User: How does a binder grip a site where hydrophobic patches lie among charged side chains? The target is Activator of Hsp90 ATPase homologue 1/2-like C-terminal domain-containing protein, and the design is an 84-residue minibinder.

Target sequence: MSLGFSVSGRIGKPVAEVFDAVVNPKKLSGYFTTIGGASAPLVAGSAVVWWGKVPVEADEVVKDSRIVLRWDATDADGNPAYKTRIEMNFEPLDDGGTFVTIAESGWQEGAVGLKKSYLNCEGWSQMLACMKAYVEYGINLRDGYYRSEMKGEPASENNI

Starting binder: MSQKEKEKELEKMQKEMNEIIGELEEAKKKGDKKKLKELREKLKEVLVKYFKLTNEVRESLDPKKILNYARFIYRVVEKLELAI

Predicted complex (target, then binder):
């Protein structure tokens, strides 16, 4: 894996609860896929659709421990051109919380791939914050976040 | 709003959220449960608007700057425990 990033955070709930907030489409749509939803639970070997339009392939789903996904990355023109790999790891902490690590790798080298990797790094960092707020406090930070929710505008922008 | 205006508004919201966090800390020391609940809702409202505005600017900003906005959001979420 040549180009990638990793983000991490602590969520003050048991690992089973935190893991379920990612694999369970009803929960995921309460903080992350708040527009368009998630089409199905993450199950090893399955494919799902996030936000009603983004195909996601689930390569590994190890209960309460690890998720590996693949999805499309775009070229300079915004067309799908290759796939990146997402790794999520969930580690129980001594205090009863969970340490979550999310990494995405396989980015195209050069200025376009680098810029898009930073956009997704920010998006996953936001996801961790949204997940913490949702799992710990039942808060949806993405309420009204997407332009299409506000004025019916096209959802042509990066949803992550 | 222009890009520059949006960035200034983000900075203004950061100051507002830091002020609310300071008020949360004081209300927690006093055990003022009504004030804690009020401030939590106010902090949530500003944070949701901040989230939305960061999305409007993220593709136009220097990547380091957009990552700093995400880090700030996470730190604010950590402070929500003060309202419990």

Advisor: It has to cover the nonpolar surface while leaving polar groups a partner or access to water. This binder approaches with its second and third helices. All structures and binding effects here are computed, and would need confirming by experiment.

User: Call the best binder so far the parent. Its R58 forms a salt bridge with target E122, and rests against target L119, hydrogen-bonding to its backbone. Loop residue L61 grazes target K115. Will binding be less tight after R to L at position 58 and L to E at position 61?

Advisor: Yes, it is predicted to be far less tight. Neither new residue keeps a steady contact. Leucine cannot reproduce arginine's polar bonds from helix 2, a likely cost, though E61 may contribute.

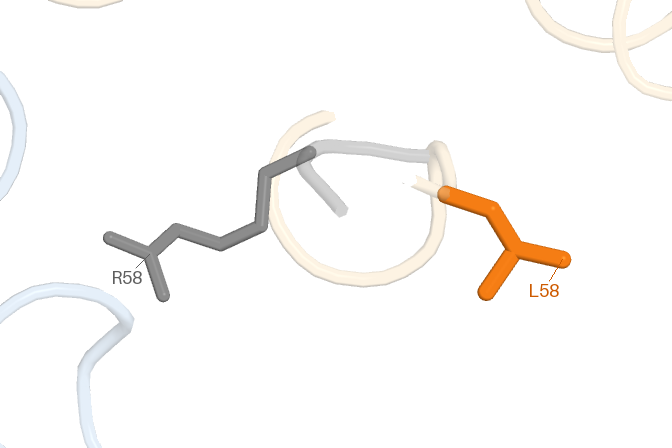
R to L at position 58, old binder overlaid on the new pose, with old side chains gray, new ones orange and target residues blue (none is near enough here). Only one of the repeated predictions is pictured each time, with dashes for its possible hydrogen bonds; the description keeps to bonds found in a majority of the models.

User: On helix 3, V77 touches target K132 and A133. Is V to L at position 77, with R to K at the salt-bridging position 58, likely to strengthen binding?

Advisor: No, it probably weakens it. The pose shifts, and L77 adds target A129 and Y137. K58 keeps the salt bridge but loses target L119, so charge alone may be insufficient.

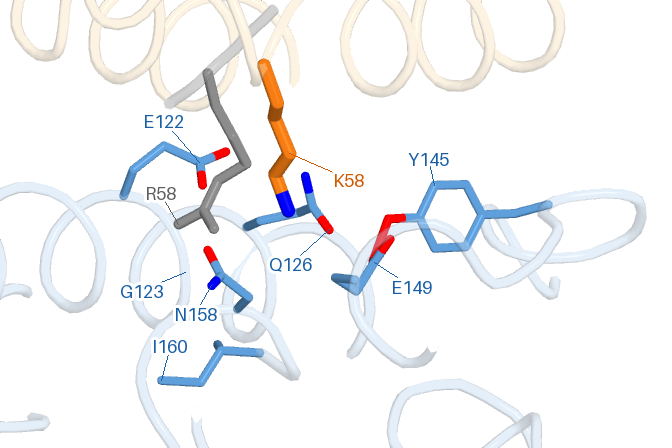
R to K at position 58, near target E122, Q126 and Y145.

User: K52 on helix 2 touches target M150, and the backbone of E81 on helix 3 hydrogen-bonds to target Y137. K to R at position 52 and E to N at position 81: good idea or bad?

Advisor: Bad idea; predicted binding drops. R52 hydrogen-bonds to the target backbone at D143 and G144, and N81 still bonds to Y137. These contacts do not explain the decline.

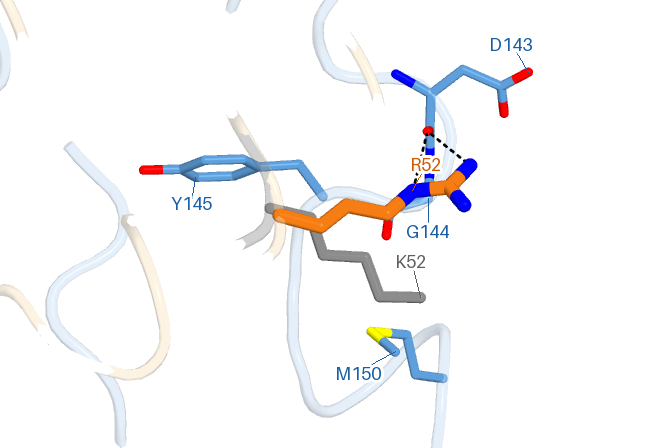
K to R at position 52, near target D143, G144 and M150.

User: I66 on helix 3 only brushes target L119 and E122, the partners of binder R58. R to F at position 58 with I to P at position 66 would impair recognition. True?

Advisor: True, modelled recognition suffers. F58 lies against both target residues without polar bonds, and P66 meets E122. The missing salt bridge or proline's strain on a helix could be responsible.

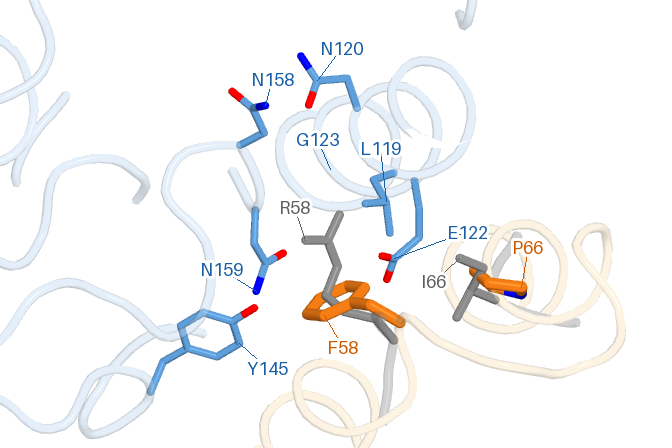
R to F at position 58 and I to P at position 66, near target L119 and E122.

User: On helix 2, F51 nestles among target Q126, C130, L141, R142 and Y145, while E59 touches target L119 and bonds through its backbone to K115. Do F to W at position 51, R to M at position 58 and E to M at position 59 make the binder stick better?

Advisor: No, predicted binding is far worse. No reliable bound arrangement emerges, so there are no contacts to interpret. Extra bulk at 51 and the loss of arginine's bonds are plausible causes.

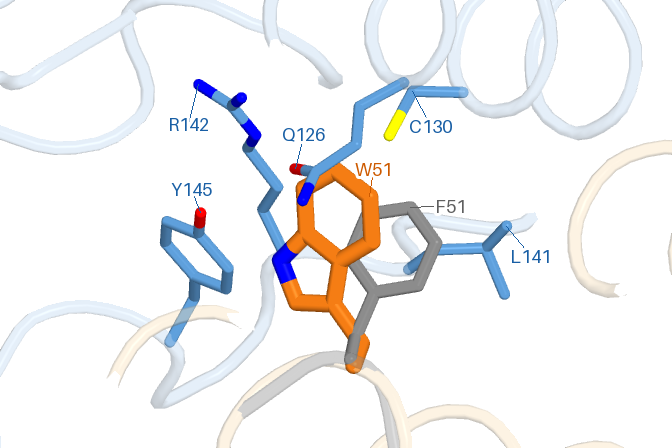
F to W at position 51, overlaid on the parent's pose, near target Q126, L141 and Y145.

User: Will the target be held less tightly after K to R at position 52, beside its M150, and I to S at position 66, beside its L119 and E122?

Advisor: No, more tightly by prediction, and this variant becomes the parent. R52 bonds to the backbone of target D143 and touches G144, S66 skims target E122, and R58 gains a hydrogen bond to target Y145. Since R52 also appears in a losing variant, the accompanying replacement seems to matter.

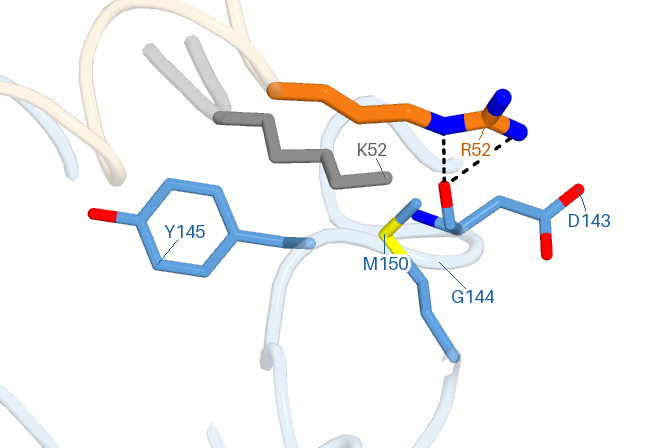
K to R at position 52, with target D143, G144 and Y145.

User: On helix 2, E45 has no steady partner and V48 grazes target L141 and D143. Y74 on helix 3 covers target G9, L128, A129 and K132 and bonds to the R10 backbone. Are E to K at position 45, V to K at position 48 and Y to W at position 74 likely to strengthen binding?

Advisor: Yes, that is the prediction, and all three carry forward. K48 forms a salt bridge with target D143, W74 covers the same patch while trading the R10 bond for packing, and K45 stays free. The charge pair and broader ring may both help.

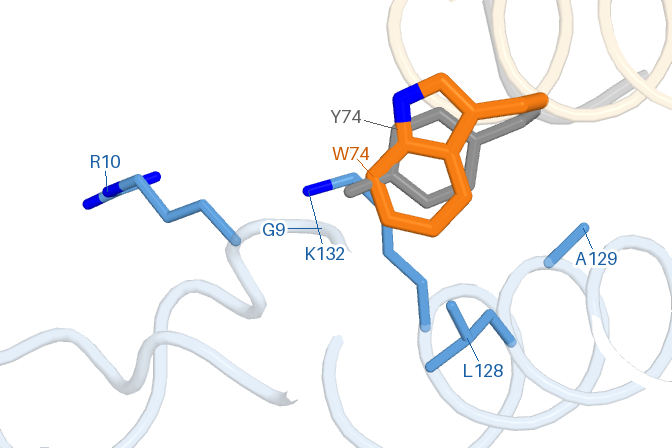
Y to W at position 74, near target G9, R10, L128 and K132.

User: E56 on helix 2 skims target S148, and L67 on helix 3 skims target C121, E122 and S125. E to N at position 56, L to T at position 67, and W back to Y at position 74 on its patch: good idea or bad?

Advisor: Bad idea; computed binding falls. N56 bonds to target S148 and T67 touches only lightly. Y74 regains the bond to target R10 but loses L128, and K48 loses its salt bridge. Those losses may outweigh the added hydrogen bonds.

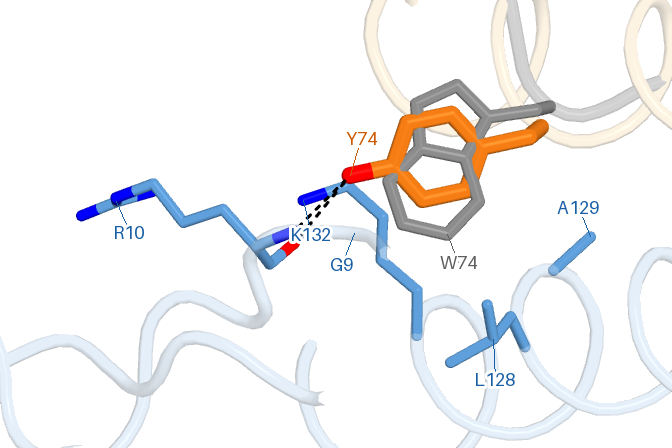
W to Y at position 74, near target R10, L128 and A129.

User: L67 makes only light contact, and V77 sits against target K132 and A133. L to F at position 67 with V to M at position 77 would impair recognition. True?

Advisor: True, and the predicted loss is large. F67 meets target C121 and M77 adds target Y137, but hydrogen bonds to target Q126 and K115 disappear. The larger side chains may disturb how the helices settle.

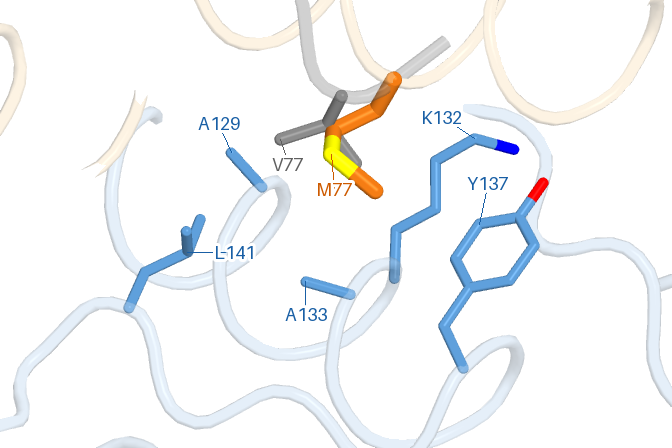
V to M at position 77, near target K132, A133 and Y137.

User: R52 now bonds to the backbone of target G144, and P63 on helix 3 touches target Y118. Do R to L at position 52 and P to I at position 63 improve the grip?

Advisor: No, binding is expected to worsen. L52 touches target G144 and Y145 without a hydrogen bond, and I63 keeps target Y118. The contacts give no clear cause, though proline may suit the start of this helix.

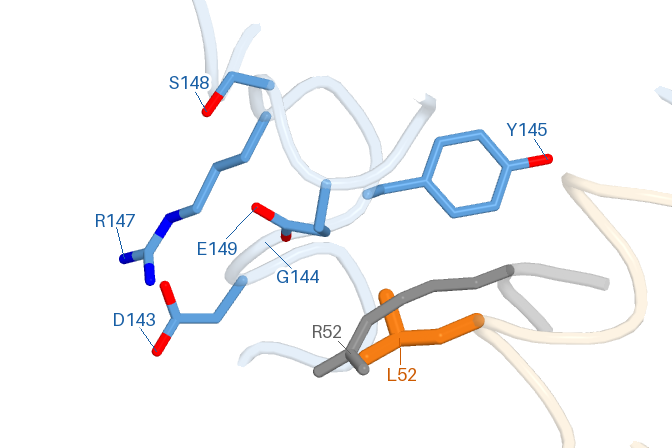
R to L at position 52, near target G144 and Y145.

User: W74 covers the patch around target L128, next to V77 on target K132 and A133. Will binding loosen after W to E at position 74 and V to I at position 77?

Advisor: Yes, greatly, in the model. I77 adds target A129 and Y137, but E74 keeps only target K132, and the K48 salt bridge goes. A carboxylate is probably poor cover for this largely nonpolar patch.

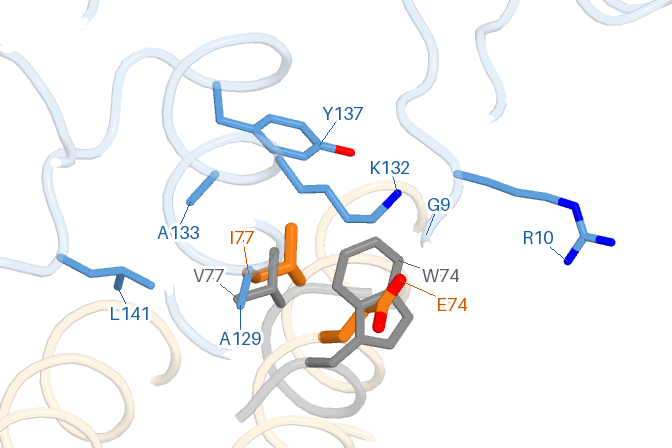
W to E at position 74 and V to I at position 77, near target A129, K132 and Y137.

User: K49 on helix 2 has no steady partner, R52 holds target G144, and S66 grazes target E122. Are K to E at position 49, R to K at position 52 and S to Y at position 66 likely to strengthen binding?

Advisor: No, they are predicted to weaken it sharply. E49 stays free, K52 returns to target M150, and Y66 touches target E122 and bonds to Q126. Binder T54 loses its own bond to Q126, so tyrosine may be displacing a useful contact.

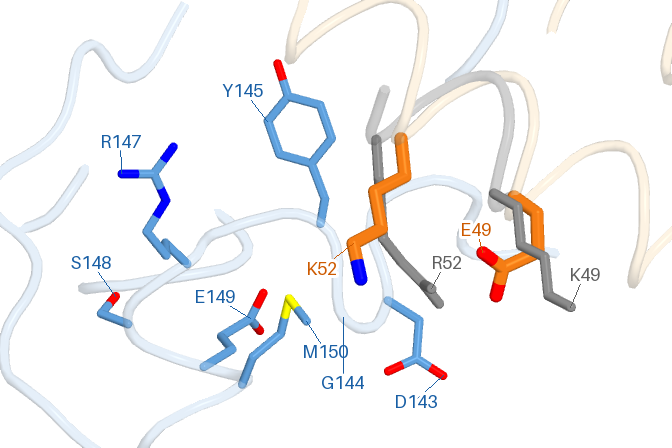
R to K at position 52 and K to E at position 49, with target D143, G144 and M150.

User: R to N at position 52, which holds target G144, and L to M at the lightly touching position 67: good idea or bad?

Advisor: Neither, really. Predicted binding holds steady, and the parent stays. N52 merely brushes target L141 and Y145, while M67 settles against target C121, E122 and S125. A loss and a gain may cancel.

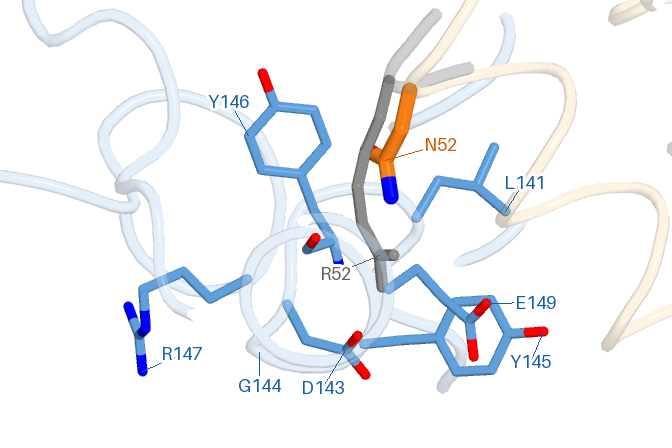
R to N at position 52, near target L141, G144 and Y145.

User: F51 now touches target Q126, C130, R142 and Y145, and the terminal I84 touches target Y137. F to I at position 51 with I to P at position 84 would impair recognition. True?

Advisor: Not true; predicted recognition improves, making this the parent. I51 rests on target L141, P84 has no steady contact, and E81 regains its backbone bond to target Y137. A smaller hydrophobic residue may seat helix 2 better, though neither replacement is tested alone.

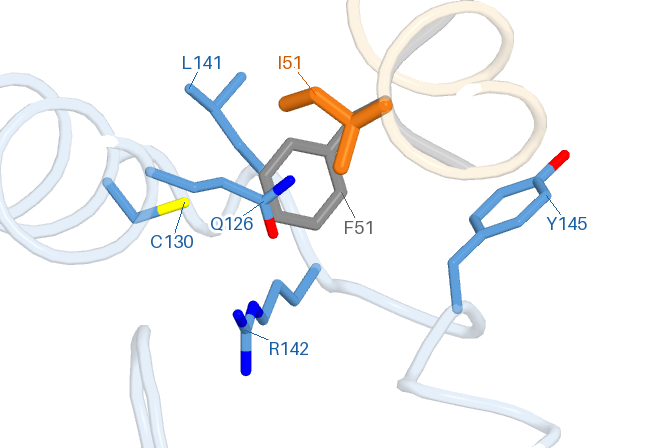
F to I at position 51, near target Q126, L141 and Y145.

User: E56 now lacks a steady partner, and E81 has that backbone bond. Do E to D at position 56 and E to K at position 81 make the binder stick better?

Advisor: No, computed binding stays roughly where it is, so the parent is kept. D56 remains free and K81 retains the bond to target Y137. A backbone interaction presumably tolerates the reversed charge.

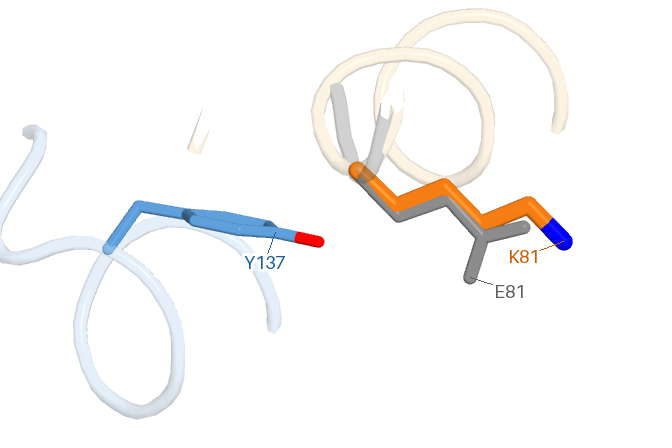
E to K at position 81, beside target Y137.

User: T54 on helix 2 grazes target Q126, and P84 is free. R58 pairs with target E122 and bonds to the L119 and E157 backbones. Will binding be less tight after T to L at position 54, R to Q at position 58 and P to H at position 84?

Advisor: Yes, far less tight by prediction, with no dependable placement on the target. Losing arginine's network is a likely contributor, though the other replacements may share the blame.

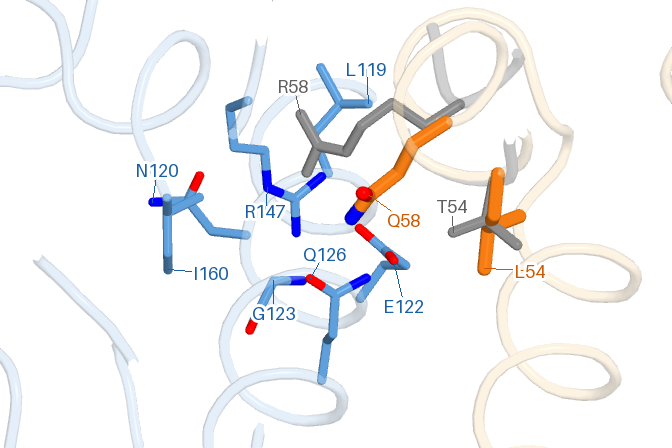
R to Q at position 58 and T to L at position 54, overlaid on the parent's pose, near target L119, E122 and Q126.

User: Which design comes out best, and what does this target want?

Advisor: The best carries K45, K48, I51, R52, S66, W74 and P84. It is predicted to bind far better than the start, with a confidently modelled interface.

Final binder: MSQKEKEKELEKMQKEMNEIIGELEEAKKKGDKKKLKELREKLKKVLKKYIRLTNEVRESLDPKKSLNYARFIWRVVEKLELAP

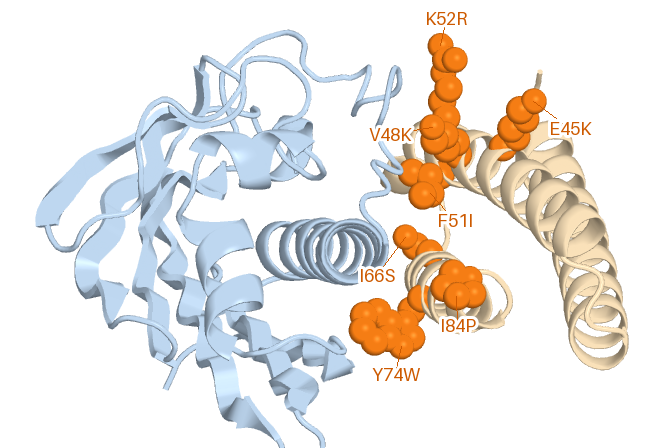
The final complex, target pale blue and binder pale orange, with side chains that differ from the start as orange spheres.

The predictions favor arginine at binder position 58, pairing with target E122 while bonding to backbone. Every variant without it fares worse, although each carries other replacements too. They also favor a broad aromatic ring at 74 over target G9, L128 and A129, lysine at 48 opposite target D143, and compact hydrophobic residues at 51 and 77. Small serine suits 66, and arginine at 52 appears useful but replaceable. Binder K44, L47, P63, L67 and L80 supply further packing, while N55 and the backbones of E59 and E81 supply hydrogen bonds.

The predictions disfavor variants with an acid at 74, anything larger than valine at 77, or aromatic bulk at 66 or 67. Extra contact at one position often comes with lost bonds elsewhere, so each replacement needs judging across the whole interface.